The site on this target, a CoA-binding domain-containing protein from Sordariomycetes, poses a mixed chemical problem. Aromatic and aliphatic side chains lie among glycine-rich loops and charged groups of both signs, so a binder has to cover nonpolar surface without stranding polar atoms.

Target sequence: MSTEAAARIFFSSPLFAVVGASSNPAKFGHKIFAWYHAQSISATPVNPTAATVTALGQEHAAVPNLSALPRPKETSVSIITPPAAMLKVLKEARELGIPAVWLQPGSFDDAVIAYAREEGAFNAVVAGDGGRGHEGWCVLVDGERALKAAGKLGEPDRGLERANEQPGTKLASQ

Starting minibinder, 70 residues: QFFEIYFGFNIEDLEEYEVEFFLSMLFRKYPKSPRDLYEYFKKMLKKTTNPKIKKLIRKFIKKVEKLLRQ

Computed backbone of the complex, before any changes:
């Protein structure tokens, strides 16, 4: 399965969660969580210590772990964590029947990838390279294309440009 | 410094996995600007004192060098 096909399956789920979501705007877990809401995707923040996560001026109720998700079998999970924590998160996700996971760059190693890609573990895993020596897919760069491929970018607000896009999509011109 | 200001963080405050996320994101976002990435990563390398972070930056410098040879 190609990384593009896996990302399309990831966004086909009706629900989403972000492990590593943070209210701290200096953290990439915040930027990833904010990205989902900027796309009008109401992702559940997963944070072991915070009762809420604030992004884009709005407060969102958090859950402490994946077992607290309301419908885990219908939820795709985006994950940014220290690598030492990733295997435990993936084992929990697999036990709960989470269909698809997106492992953000920096959060995995070869052993984590091998576990995630065991036959029958998940319907889709977005992680690692795009198959041509590129680094792993990242939701801040590749998420919009994946949404289009899944048919979920169909009706953006016509009165607004992509003002909700993450800043990284326009950074190079500066 | 530019990306750090734009993204609202100080590179010295990030953990190693977060730095790798950031470098990977830049490398994926700007594949057609390898000269600019190279210059930025070289500047980061000079400013960074943490040896684990230096190793990551050198890894990405090598990746950009491969693009520059194309």
């Amino acid at each position: 399965m190609s990384t593009e096909a896996a990302a399309r399956i990831f966004f086909s789920s009706p629900l989403f969660a972000v492990v590593g979501a943070s209210s701290n705007p200096a953290k990439f877990g915040h930027k990833i969580f904010a990205w989902y809401h900027a796309q009008s995707i109401s992702a559940t923040p997963v944070n072991p210590t915070a009762a809420t996560v604030t992004a884009l001026g709005q407060e969102h109720a958090a859950v402490p772990n994946l077992s607290a998700l309301p419908r885990p079998k219908e939820t795709s999970v985006s994950i940014i964590t220290p690598p030492a924590a990733m295997l435990k998160v993936l084992k929990e996700a697999r036990e709960l029947g989470i269909p698809a996971v997106w492992l953000q760059p920096g959060s995995f190693d070869d052993a984590v990838i091998a576990y995630a890609r065991e036959e029958g573990a998940f319907n889709a895993v977005v992680a690692g390279d795009g198959g041509r020596g590129h680094e792993g897919w990242c939701v801040l760069v590749d998420g919009e294309r994946a949404l289009k491929a899944a048919g979920k970018l169909g009706e953006p607000d016509r009165g607004l440009e992509r003002a909700n896009e993450q800043p990284g999509t326009k950074l190079a011109s500066q | 410094q530019f990306f750090e200001i734009y993204f609202g963080f100080n590179i010295e405050d990030l953990e190693e996995y977060e730095v790798e996320f950031f470098l990977s994101m830049l490398f994926r976002k700007y594949p057609k600007s390898p000269r600019d990435l190279y210059e930025y990563f070289k500047k980061m390398l000079k400013k960074t004192t943490n040896p684990k972070i230096k190793k990551l930056i050198r890894k990405f410098i090598k990746k950009v060098e491969k693009l520059l040879r194309q």

The binder's second helix lies across the site, from target Lys27 and Phe28 to target Asp142, while its first helix reaches target Pro167 and Leu171. All structures here are modelled, and every statement about binding is a prediction drawn from them, not a measurement. Each variant changes the parent, meaning the best binder so far, and its changes are dropped unless it becomes the new parent.

## Variant 1: G8K+F22L

G8K+F22L is predicted to impair binding. On binder helix 2, Leu22 still meets target Phe28, though perhaps less snugly than a ring does. Loop position 8 trades a faint contact with target Ala26 for one with target Lys31. The binder shifts, and its Phe7 loses a backbone hydrogen bond to that lysine.

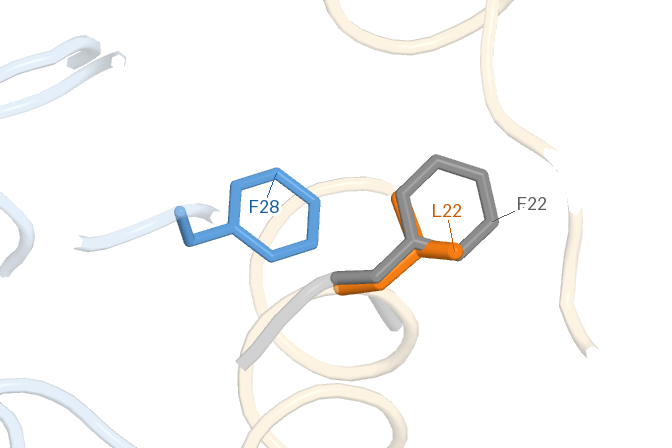
F22L beside target Phe28, with the old side chain gray, the new one orange and the target blue. These views use one predicted model apiece and draw its polar contacts as dashes; a bond that most other predictions lack is treated as absent in the text.

## Variant 2: F7W+E20Y

With F7W+E20Y, predicted binding is weaker. Binder Phe7, in helix 1, rests against target Lys31, Gly168 and Leu171, whereas the bulkier tryptophan finds no lasting contact. Binder Tyr20 reaches target Pro105 as well as Gly106, apparently without making up the loss.

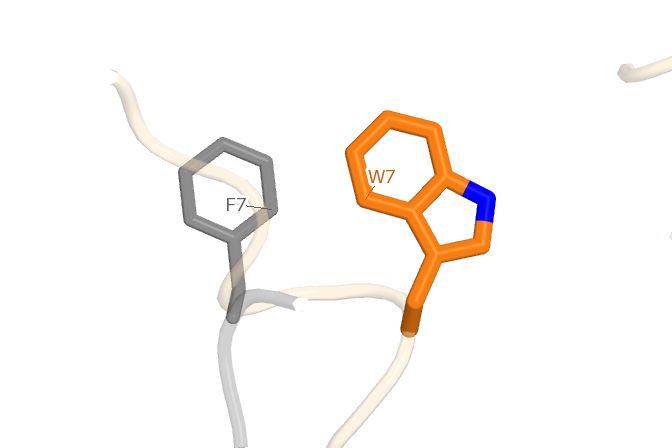
F7W, with the old binder laid onto the new pose and no target residue near enough to draw.

## Variant 3: L14F+F27Y

L14F+F27Y is expected to hurt. The binder's loop residue 14 only grazes target Ala26 and Phe28 with either side chain, and its Tyr27 sits more loosely on target Glu135 than phenylalanine does. The pose moves, separating binder Phe7 from target Lys31.

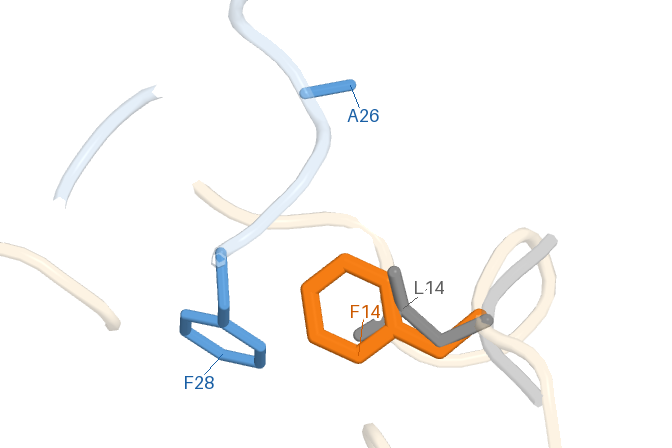
L14F near target Ala26 and Phe28.

## Variant 4: F9I+F22Y

By the model, F9I+F22Y is far less likely to bind. The binder's loop residue Phe9 covers target Ala26 and Phe28, but isoleucine lies against target Lys31 instead. Binder Tyr22 stays on target Phe28, while the shifted pose takes binder Phe21 off target Ile32. A disturbed aromatic cluster is a plausible cause.

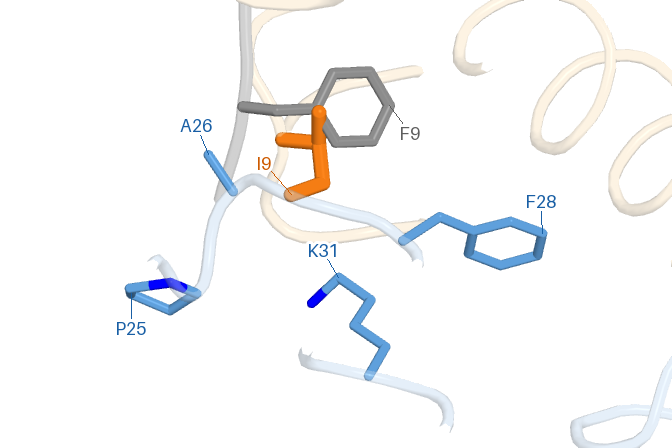
F9I with target Pro25, Ala26, Phe28 and Lys31.

## Variant 5: Y17M+L26E

Y17M+L26E is expected to be a much weaker binder, and it cannot be placed reliably. In the parent, Tyr17 of helix 2 spreads over target Ile80, Thr81 and Pro82, a surface that flexible methionine may cover poorly. Binder Leu26 only brushes target Leu171, but a charge in its place could also be costly.

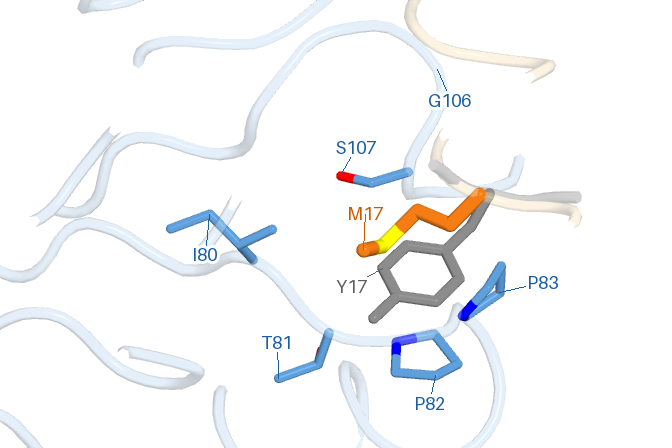
Y17M among target Ile80, Thr81, Pro82 and Gly106.

## Variant 6: E18S+F21N

Predicted binding is much weaker for E18S+F21N, which has no dependable pose. Binder Phe21 normally fills a pocket of target Phe28, Ile32, Ile80, Gln104, Pro105, Cys138 and Leu140, and small, polar asparagine probably suits it badly. Serine also removes the charge that pairs binder Glu18 with target Lys27.

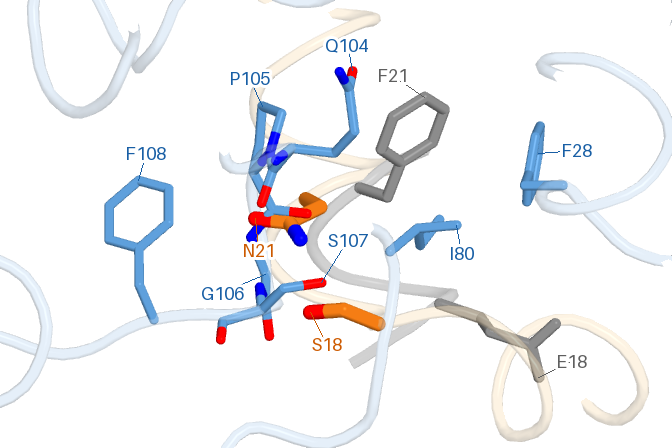
E18S+F21N laid onto the parent's pose, near target Phe28, Ile80, Gln104 and Pro105.

## Variant 7: Y6L+F60K

Y6L+F60K is less likely to bind, by the model. Binder Tyr6 touches target Leu171 and hydrogen bonds to the backbone of target Pro167, and leucine keeps neither contact. In a shifted pose, Lys60 of binder helix 4 gains a salt bridge to target Glu135, but the phenylalanine it replaces may have supported the fold.

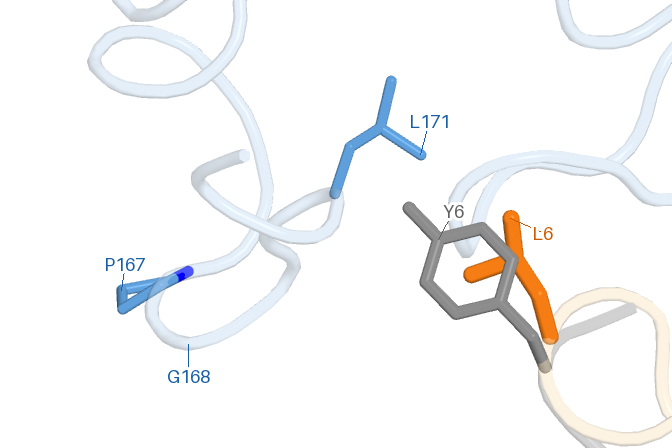
Y6L beside target Pro167, Gly168 and Leu171.

## Variant 8: Y6K+F27M

Y6K+F27M is predicted to improve binding and becomes the parent. Binder Lys6 gives up the tyrosine's hold on target Pro167 and Leu171. Binder position 27 leaves target Glu135 and, as methionine, merely skims target His134. These lost contacts do not explain the gain, and neither change can be credited alone.

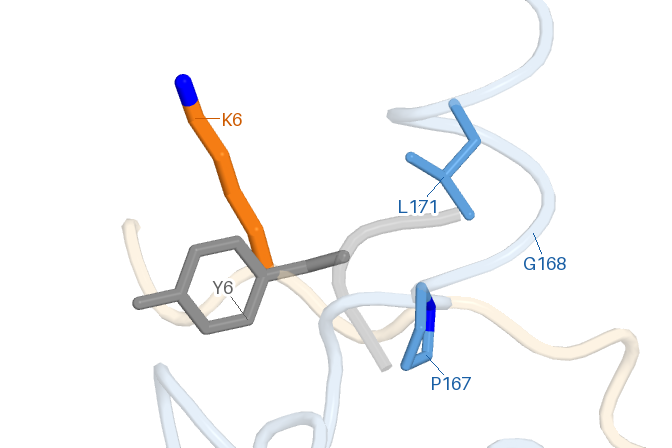
Y6K beside target Pro167, Gly168 and Leu171.

## Variant 9: Y17L+E20D

Y17L+E20D is expected to hurt badly, leaving the binder's placement uncertain. Leucine removes the ring that lies over target Ile80 to Pro82, and aspartate shortens the side chain that reaches target Gly106. Together with variant 5, this suggests that binder position 17 needs its ring, though both results involve a second change.

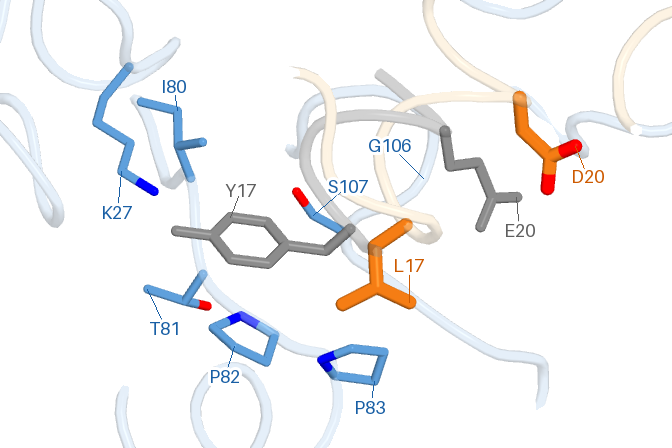
Y17L+E20D with target Ile80, Thr81, Pro82 and Gly106.

## Variant 10: F7Y+K29R

F7Y+K29R leaves predicted binding about the same, so the parent stays. Binder Phe7 has no stable contact in this parent, and tyrosine gains a backbone hydrogen bond to target Lys31 as the pose moves. Binder Arg29 leans on target Val141 just as lysine does, as might be expected of two long, basic side chains.

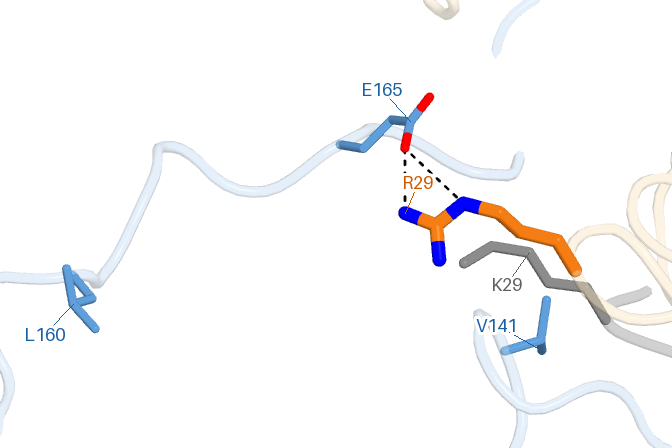
K29R with target Val141, Leu160 and Glu165.

## Variant 11: E18K+F21S

E18K+F21S is predicted to impair binding severely, and no trustworthy pose emerges. Binder Glu18 pairs with target Lys27 and hydrogen bonds to the backbone of target Phe28, so lysine would bring like charges together. Serine at binder position 21 would leave the nonpolar pocket largely empty.

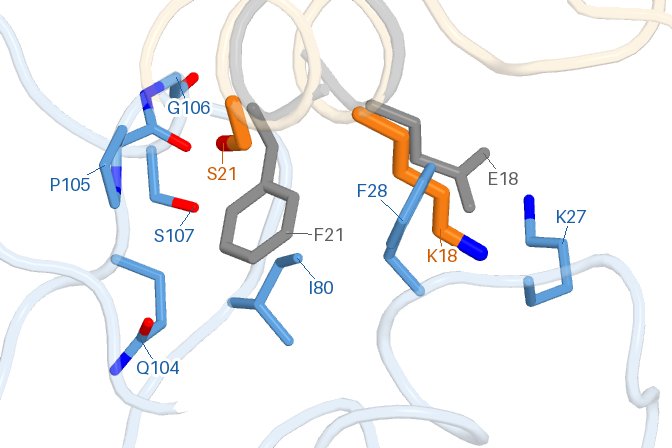
E18K+F21S laid onto the parent's pose, near target Lys27, Phe28, Ile80 and Pro105.

## Variant 12: L14Y+E20L

For L14Y+E20L, predicted binding is far weaker. Binder Tyr14 keeps the leucine's contact with target Phe28 and adds a hydrogen bond to the backbone of target Ala26. However, binder Leu20 has much less contact with target Gly106 than glutamate does, and binder Glu15 loses its salt bridge to target Lys27. The losses may outweigh the new bond.

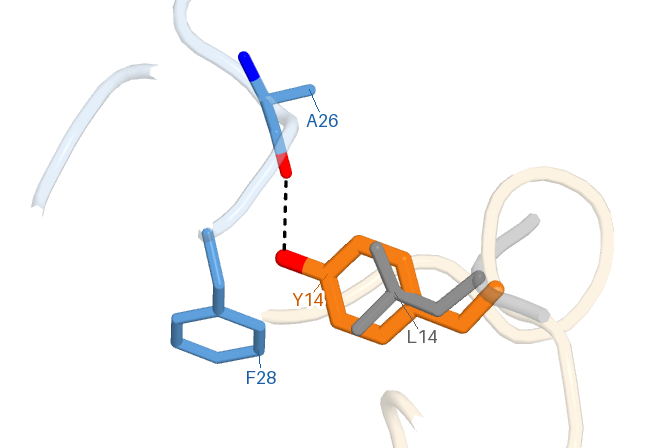
L14Y beside target Ala26 and Phe28.

## Variant 13: F9T+K63A

The model makes F9T+K63A far less likely to bind and cannot settle on a pose. Binder Lys63 has no persistent target contact in this parent, whereas binder Phe9 covers target Ala26 and Phe28. As in variant 4, replacing that ring with a small branched side chain is the likelier culprit.

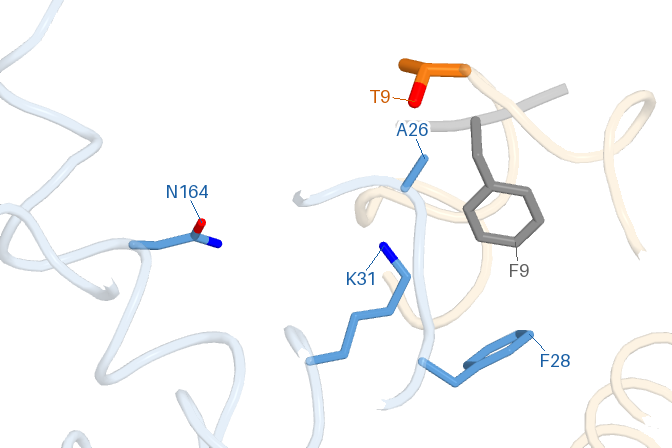
F9T with target Ala26, Phe28, Lys31 and Asn164.

## Variant 14: K6H+E18D

K6H+E18D is expected to be a much weaker binder. Binder position 6 has no lasting contact either way. Binder Asp18 retains the salt bridge to target Lys27 and the hydrogen bond to the backbone of target Phe28. The contacts explain little, although the shorter acid may force the shift seen in the pose.

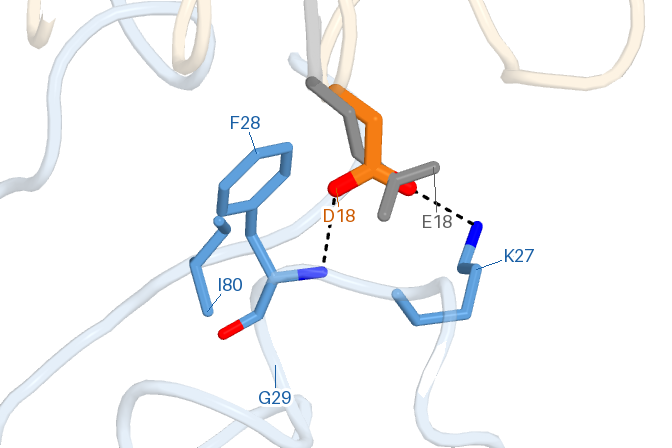
E18D with target Lys27, Phe28, Gly29 and Ile80.

## Variant 15: L45Y+K63A

L45Y+K63A is predicted to impair binding. Position 45, in binder helix 3, engages the target neither before nor after, and binder Ala63 gains only a glancing contact with target His134. The interface offers no clear reason, so the effect may lie within the binder's fold.

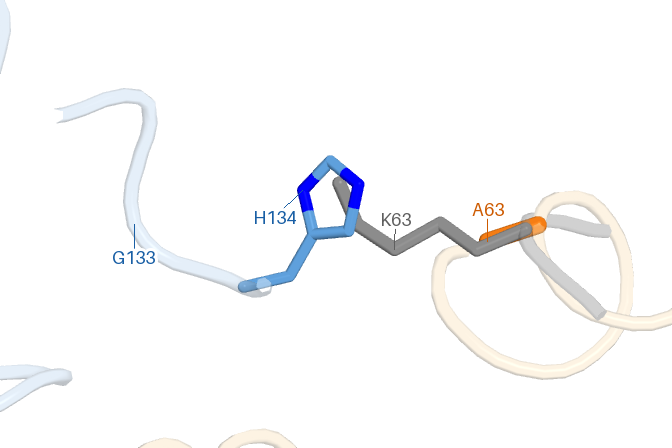
K63A near target Gly133 and His134.

## Variant 16: I11V+L14Y

I11V+L14Y is expected to help and becomes the parent. Binder position 11 stays out of the interface, while binder Tyr14 again rests on target Phe28 and adds a hydrogen bond, impossible for leucine, to the backbone of target Ala26. The pose shifts, and binder Glu15 again loses its salt bridge. Since variant 12 shares both the bond and that loss, the partner change, I11V or E20L, probably separates the outcomes.

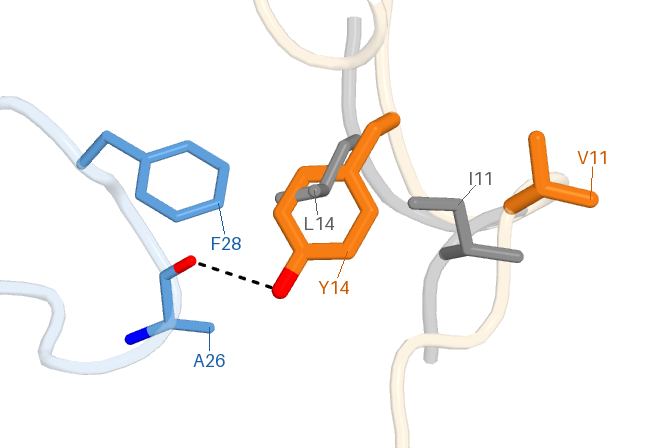
I11V+L14Y with target Ala26 and Phe28.

## Variant 17: E20R+R28L

Predicted binding is much weaker with E20R+R28L. Arg28 of binder helix 2 runs along target Glu135, Trp137 and Val141 and forms a salt bridge with target Asp142, while leucine reaches only target Gly131. Binder Arg20 still meets target Gly106, but the pose shifts and binder Phe21 loses target Leu140. This end of the helix may have lost its anchor.

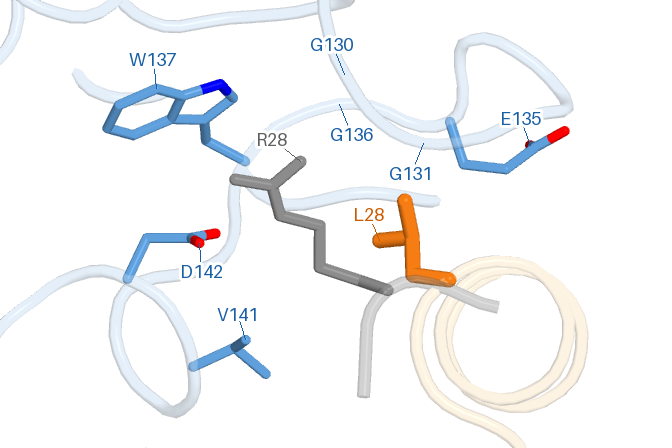
R28L among target Gly131, Glu135, Trp137, Val141 and Asp142.

## Variant 18: R28E+K63I

R28E+K63I is expected to hurt greatly and yields no reliable pose. Glutamate at binder position 28 would face target Glu135 and Asp142, a likely repulsion despite nearby target Arg145. In this parent, binder Lys63 touches target His134 and hydrogen bonds to the backbone of target Gly133, a bond that an isoleucine side chain cannot make.

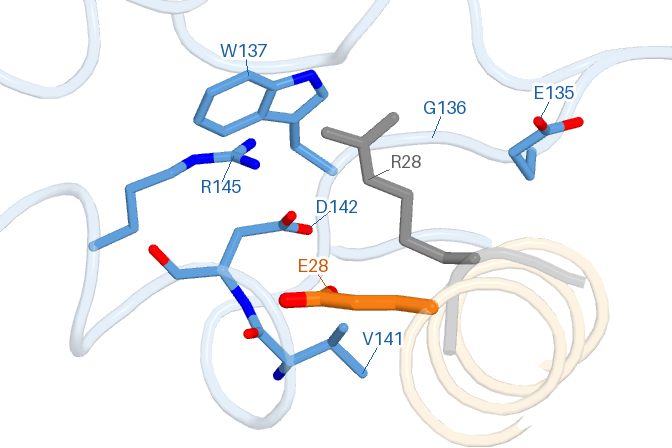
R28E laid onto the parent's pose, near target Glu135, Trp137, Asp142 and Arg145.

## The final design

The best design is variant 16, which carries Y6K+I11V+L14Y+F27M. Its predicted binding is far stronger than that of the starting design, and its interface is modelled with confidence.

Final sequence: QFFEIKFGFNVEDYEEYEVEFFLSMLMRKYPKSPRDLYEYFKKMLKKTTNPKIKKLIRKFIKKVEKLLRQ

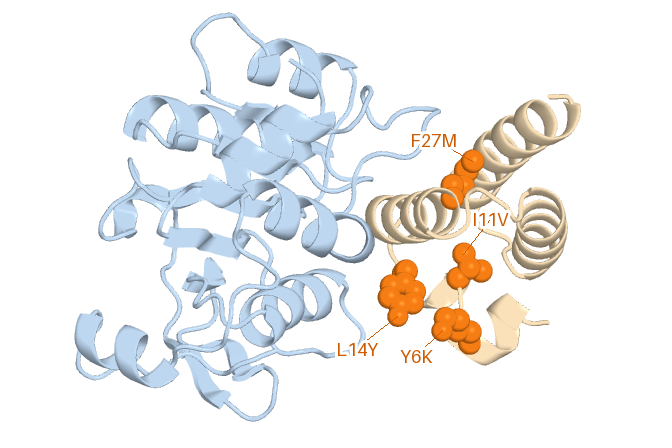
The final complex, with the target pale blue, the binder pale orange and the side chains that differ from the start as orange spheres.

## What the target wants

The predictions favor an aromatic core on binder helix 2, with Phe21 in the nonpolar pocket and Tyr17 over target Ile80 to Pro82. They also favor surrounding target Phe28 with binder Phe9, Tyr14 and Phe22. Complementary charges flank this core: binder Glu18 pairs with target Lys27, and binder Arg28 with target Asp142. Binder Glu20 against target Gly106 and binder Lys63 against target Gly133 appear worth keeping, while binder positions 6 and 27 need not be aromatic.

Because the changes come in pairs, these preferences are inferences. The predictions argue against removing the rings at binder positions 9, 17 and 21, shortening binder Glu18, or neutralizing or reversing the charges at binder positions 18, 20 and 28.